How does a protein grip a surface where greasy side chains lie right beside charges? The exposed strands of this target, a soluble ligand binding domain-containing protein from Leptospira, posed that problem, mixing isoleucine and tyrosine with histidine, lysine and aspartate. Every structure and outcome here was computed, and no affinity was measured.

The target sequence was: MQKRIYSPEEIHVKITGPVKNPGIYTMESGATGKDLIERAGGLLPHVYVSLEENSLEQLLVDGQAIDLGKR

The starting binder was this nanobody: QVQLQESGGGLVQPGGSLRLSCAASGRVSSSDLMSWFRQAPGKEREFVAVALSENGRTFYADSVQGRFTVSRDDAKNTVYLQMNSLKPEDTAVYYCAIAEDELTESSIDYWGQGTQVTVSS

Structure prediction before any mutation:
């Protein structure tokens, strides 16, 4: 199916909050918040994360900072 | 093998400015992440700023956004931190750090020895 003709490029995103490895990650264009959380080792066990519905499925943009709240 | 040496720390009044430098000896790739962390007394070391490349994207901790500027000069193997509008809360030992692809607490390949910054009336 037709998509944009632009090839994926790397993006850089920051994640903070209750994930195993908070930090700054290099991701492929097209990565989602879920992909970033997985890359960061997943959410910490026994920590409630207050996320808006569907936020994990949204595409990341270069330079984005994702703050999941307190650790 | 890389060795990092910070300089430029000191005592400054609130509202003042300082510029930190960190010279790397040894081979540093233009794609390595050059960054600053800090540790206040009794606290864990925390991320401050990173330059992904000489003319690339930067990231900052929320507490310093808009006041600090990180930059690097790859020809001199040096990363800088311009600190403006300093507050007492910025008092800490500042560390230079280098990592390859990711900047997490566990991914740092090299740490500097630290330089003290004290912001006090």
């Amino acid at each position: 199916m037709q998509k944009r003709i632009y090839s994926p490029e790397e993006i850089h995103v920051k994640i903070t909050g209750p994930v195993k490895n908070p930090g700054i990650y290099t991701m492929e264009s097209g990565a989602t918040g879920k992909d970033l959380i997985e890359r960061a080792g997943g959410l910490l066990p026994h920590v409630y994360v207050s996320l808006e519905e569907n936020s994990l499925e949204q595409l990341l943009v270069d330079g984005q900072a994702i703050d999941l709240g307190k650790r | 093998q890389v060795q990092l040496q910070e300089s430029g720390g000191g005592l400054v009044q609130p509202g003042g400015s300082l510029r930190l430098s960190c010279a790397a000896s040894g081979r540093v790739s233009s794609s390595d992440l050059m960054s600053w962390f800090r540790q206040a007394p009794g606290k864990e070391r925390e991320f401050v700023a990173v330059a992904l490349s000489e003319n690339g994207r930067t990231f900052y901790a929320d507490s310093v956004q808009g006041r600090f500027t990180v930059s690097r000069d790859d020809a001199k193997n040096t990363v800088y931190l311009q600190m403006n509008s300093l507050k007492p809360e910025d008092t800490a030992v500042y560390y230079c750090a280098i990592a390859e692809d990711e900047l997490t607490e566990s991914s740092i390949d090299y740490w500097g020895q630290g330089t003290q910054v004290t912001v006090s009336s």

Both chains were numbered sequentially, without an antibody numbering scheme. The nanobody's CDR2 and nearby framework covered the target's His12, Lys14 and Ile24, while CDR3 ran alongside target residues 24 to 26. Substitutions were always made in the binder, on the current lead.

Trial 1 changed leucine 52 to isoleucine and aspartate 101 to lysine. Leu52, in CDR2, had rested against target His12; Asp101, in CDR3, had made a backbone hydrogen bond with target Thr26. With both in place, the binder was predicted to bind better, and it became the current lead. Both contacts persisted, so they did not explain the gain.

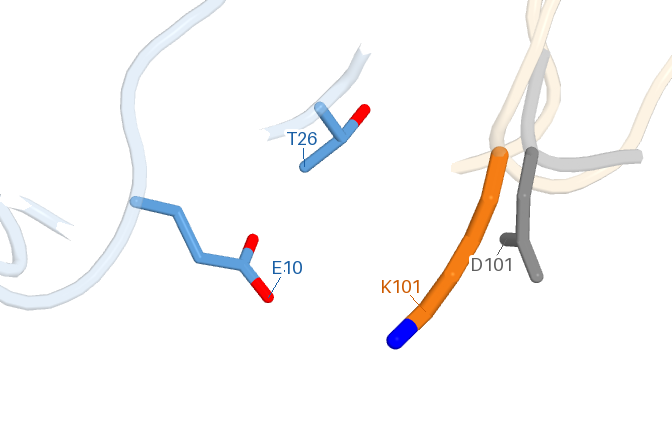
Aspartate 101 to lysine near target Glu10 and Thr26, with the old side chain gray, the new one orange and target residues blue. In every panel, a dashed line is a polar contact in that particular model; a bond that most other predictions lack is treated as absent in the text.

Trial 2 changed phenylalanine 59 to tryptophan and glutamate 102 to tryptophan. Phe59, in CDR2, had nestled among target His12, Val13, Lys14, Ile24 and Gly63; Glu102, in CDR3, had touched Tyr25 and paired with Arg39. Swapping these in left a much weaker predicted binder. No reliable pose emerged; crowding or the lost charge could have been responsible.

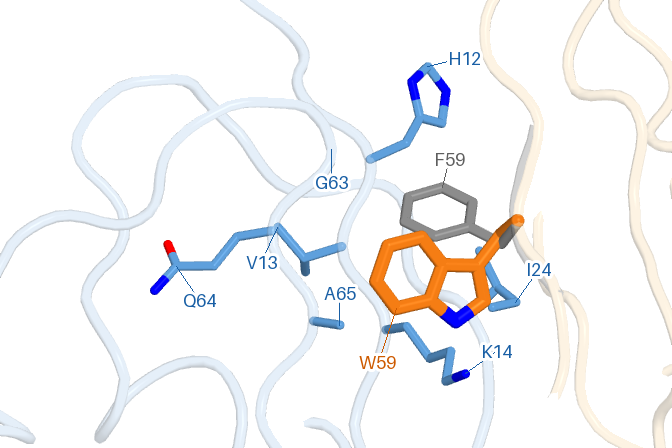
Phenylalanine 59 to tryptophan, overlaid on the earlier pose, with target His12, Val13, Lys14, Ile24 and Gly63.

Trial 3 changed serine 29 to phenylalanine and leucine 33 to tryptophan, two CDR1 positions without lasting target contact. The computed effect was favorable, and this became the current lead. Trp33 reached target His12, Ile24 and Tyr25, although binder Val50 lost touch with Ile24 and Phe29 remained unengaged. The broad indole plausibly covered surface that leucine could not reach, but it was not tested alone.

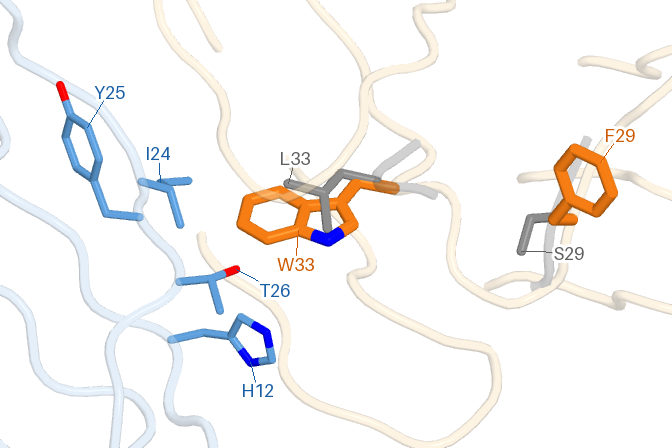
Leucine 33 to tryptophan and serine 29 to phenylalanine, with target His12, Ile24, Tyr25 and Thr26.

Trial 4 changed tryptophan 33 to threonine and threonine 104 to isoleucine. Trp33 had covered that His12, Ile24 and Tyr25 patch, and Thr104, in CDR3, had touched target Tyr25. This variant was expected to bind far worse. Ile104 met Asn21, Gly23 and Tyr25, and Val50 regained Ile24, but Thr33 fell short of the target. Binder Asp62 also lost its salt bridge to Lys14, and Lys101 its hydrogen bonds to Thr26, suggesting a wider loosening.

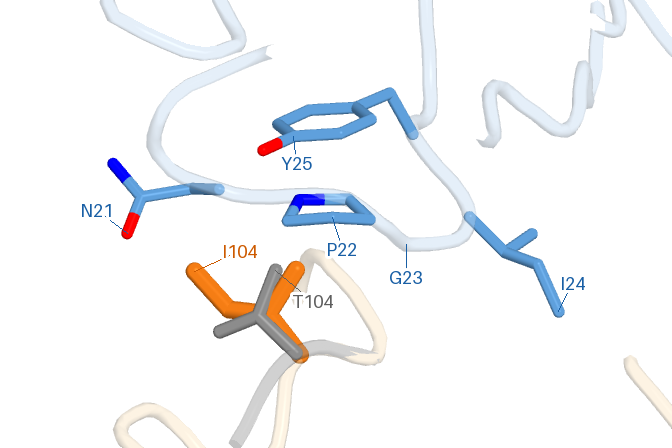
Threonine 104 to isoleucine, with target residues Asn21 through Tyr25.

Trial 5 changed valine 28 to aspartate and tryptophan 33 to proline, pairing a CDR1 position that had no steady contact with the ring on that same patch. The exchange gave a far weaker predicted binder. Neither new residue engaged the target, and the same links to Lys14 and Thr26 disappeared, perhaps because the indole had steadied its neighbors.

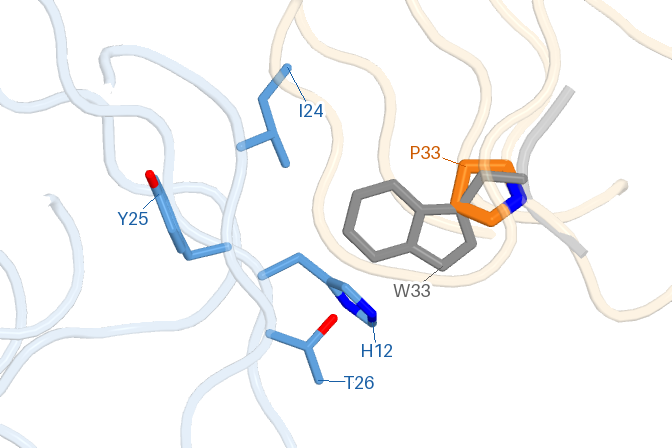
Tryptophan 33 to proline, with target His12, Ile24, Tyr25 and Thr26.

Trial 6 changed arginine 57 to phenylalanine. This CDR2 arginine had lain against target Asp62 and Gly63, forming a salt bridge with the aspartate and a hydrogen bond to its backbone. The modelled effect was strongly unfavorable. Phenylalanine still touched both residues but made neither polar bond, so this acidic loop apparently needed more than bulk.

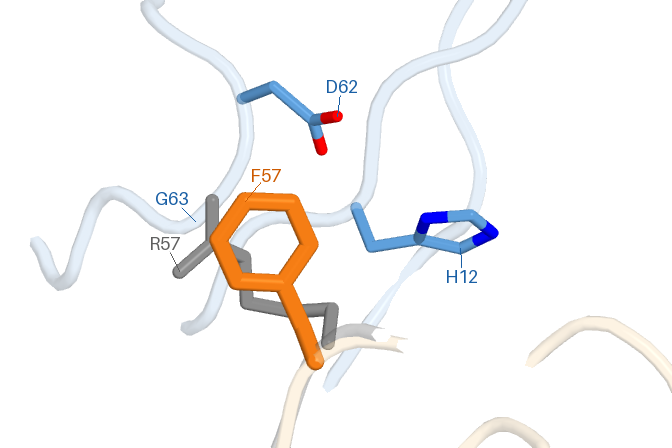
Arginine 57 to phenylalanine, with target His12, Asp62 and Gly63.

Trial 7 changed isoleucine 108 to valine, at a CDR3 position that did not consistently touch the target. With valine there, predicted binding improved, and the variant became the current lead. Val108 stayed clear too, but binder Thr104 gained contact with target Asn21, possibly because the loop settled differently.

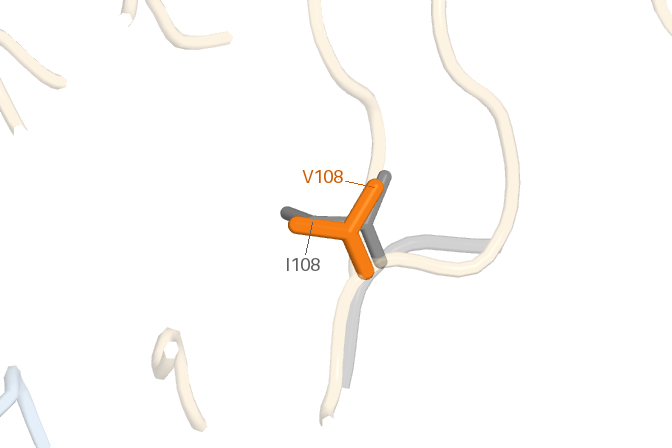
Isoleucine 108 to valine, with no target residue near enough to draw.

Trial 8 changed valine 50 to tyrosine and arginine 57 to leucine. In the current lead, CDR2's Val50 again leaned on target Ile24, while Arg57 paired with target Asp62. The swap left a much weaker binder in the prediction, with no dependable pose. Leucine could not form the salt bridge, and tyrosine may have been too large.

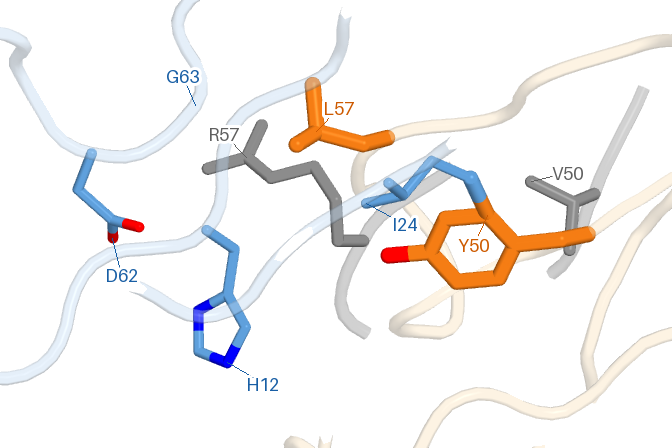
Arginine 57 to leucine and valine 50 to tyrosine, with target His12, Ile24, Asp62 and Gly63.

Trial 9 changed threonine 104 to alanine, where threonine had sat against target Asn21 and Tyr25. The predicted effect was unfavorable. Alanine only grazed Pro22 and Tyr25, so its methyl group was probably too small for the space.

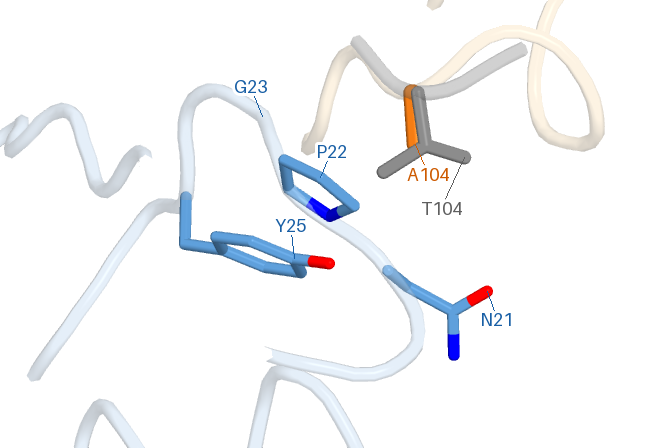
Threonine 104 to alanine, with target Asn21, Pro22, Gly23 and Tyr25.

Trial 10 changed asparagine 55 to glycine, at a CDR2 position without persistent target contact. The binder was expected to bind about as well as before, and the current lead stayed. Glycine made no steady contact either, suggesting that the amide had contributed little.

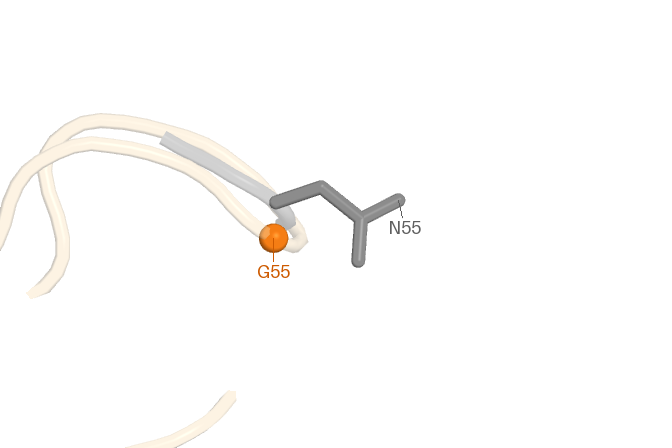
Asparagine 55 to glycine, with no target residue close enough to show.

Trial 11 changed valine 28 to aspartate alone, again away from the interface. It left a roughly equal predicted binder and was not kept. Aspartate remained unengaged, which pointed to replacing Trp33 with proline as the likely trouble in trial 5.

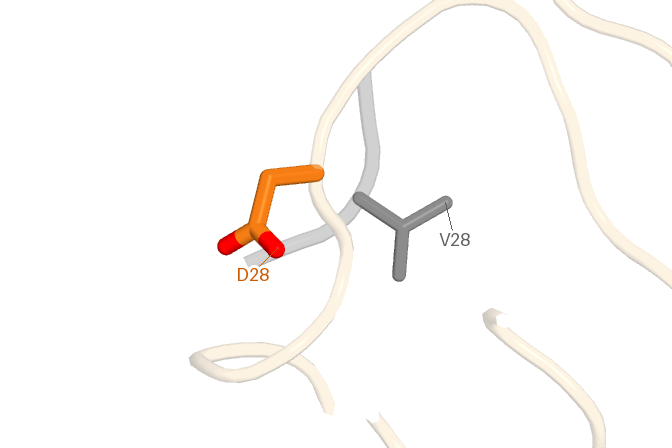
Valine 28 to aspartate, with no target residue within drawing range.

Trial 12 changed arginine 57 to threonine and phenylalanine 59 to aspartate, replacing the partner of target Asp62 and the ring between His12, Lys14 and Ile24. The computed effect was severely unfavorable. No trustworthy pose was found; presumably threonine could not stand in for the cation, and a carboxylate suited the ring's partly greasy seat poorly.

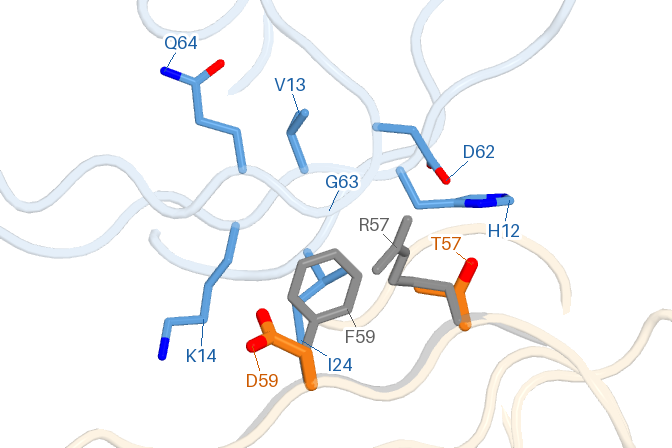
Phenylalanine 59 to aspartate and arginine 57 to threonine, overlaid on the earlier pose, with target His12, Lys14, Ile24 and Asp62.

Trial 13 changed isoleucine 52 to leucine and leucine 103 to isoleucine. Ile52 had touched target His12; Leu103, in CDR3, had held Ile24 through both its side chain and a backbone hydrogen bond. With these isomers in place, predicted binding was worse. Leu52 kept His12, but Ile103 kept only the hydrogen bond, and Trp33 lost Tyr25. Branching may have mattered at either position.

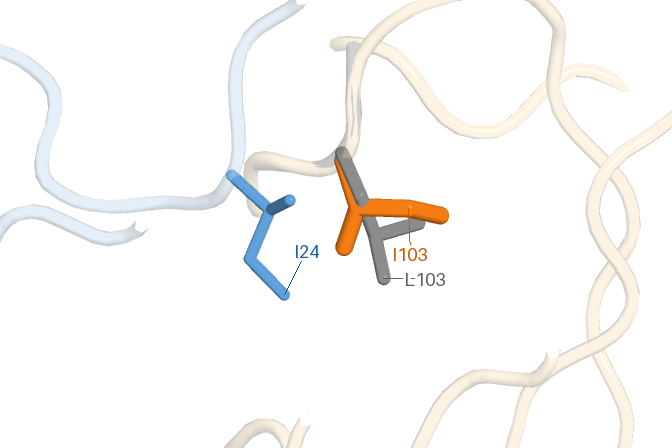
Leucine 103 to isoleucine, with target Ile24.

Trial 14 changed arginine 57 to lysine and leucine 103 to valine, residues that had gripped target Asp62 and Gly63, and Ile24, respectively. These conservative swaps gave a far weaker predicted binder. Lys57 kept the salt bridge and hydrogen-bonded to His12 but left Gly63; Val103 retained its contacts, while Trp33 again lost Tyr25. Perhaps arginine's flat guanidinium mattered beyond its charge, although valine could share the blame.

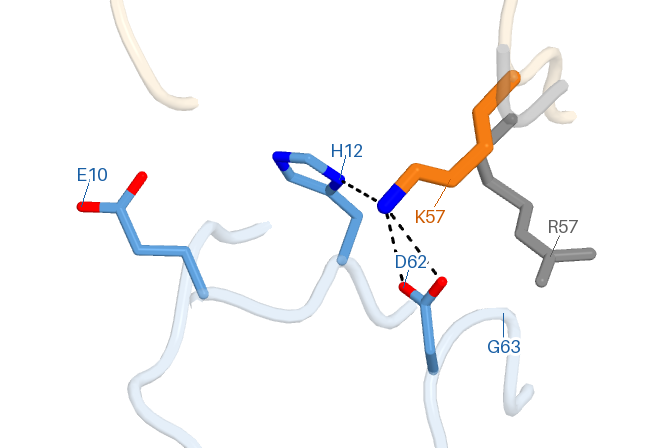
Arginine 57 to lysine, with target Glu10, His12, Asp62 and Gly63.

Trial 15 changed valine 50 to alanine and arginine 57 to serine, shortening the side chains on target Ile24 and Asp62. The modelled effect was heavily unfavorable. Both only brushed their partners, binder Asp62 lost Lys14, and Lys101 lost its backbone pairing with Thr26. The interface probably became underfilled as well as losing charge pairing.

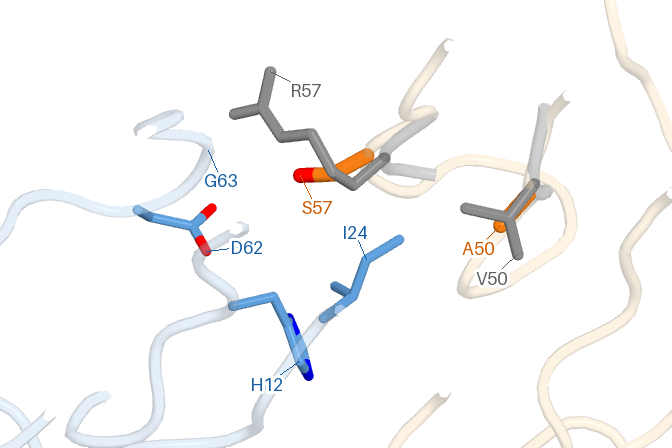
Arginine 57 to serine and valine 50 to alanine, with target His12, Ile24, Asp62 and Gly63.

Trial 16 changed threonine 104 to leucine, revisiting the contact with target Asn21 and Tyr25. With leucine there, the binder was predicted to bind worse. Both contacts survived, but Trp33 lost Tyr25, so the extra bulk may have disturbed neighboring packing.

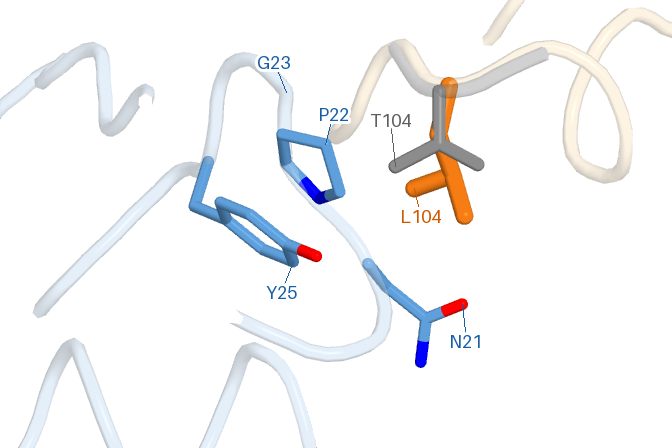
Threonine 104 to leucine, with target Asn21, Pro22, Gly23 and Tyr25.

The best design overall came from trial 7, carrying Phe29, Trp33, Ile52, Lys101 and Val108. It was predicted to bind far better than the start, with moderate confidence in its interface.

Its sequence was: QVQLQESGGGLVQPGGSLRLSCAASGRVFSSDWMSWFRQAPGKEREFVAVAISENGRTFYADSVQGRFTVSRDDAKNTVYLQMNSLKPEDTAVYYCAIAEKELTESSVDYWGQGTQVTVSS

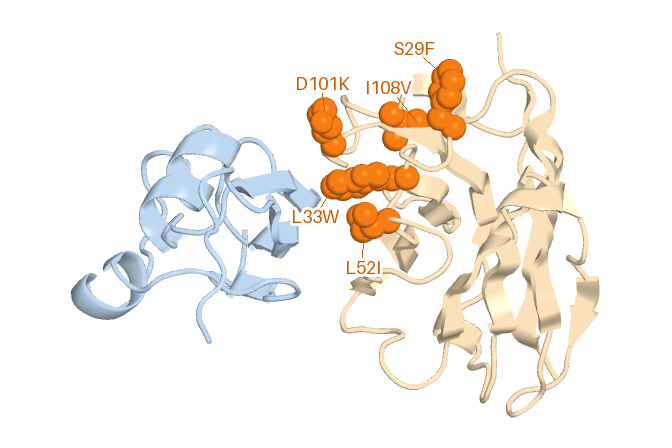
The final complex, with the target pale blue, the binder pale orange and side chains differing from the start as orange spheres.

So what did this target want? The predictions favored a large aromatic at binder position 33, across target His12, Ile24 and Tyr25, and arginine at 57, facing target Asp62. The favored design kept Phe59 in its niche, Phe47, Val50 and Leu103 on Ile24, and Ile52 on His12, although evidence for those came only from paired substitutions or contacts. It also kept binder Asp62 paired with Lys14, and backbone hydrogen bonds from CDR3 to Ile24 and Thr26. At 104, modestly sized threonine beat both alanine and leucine. The predictions argued against shrinking Trp33, replacing Arg57, or assuming that more bulk would mean a better fit.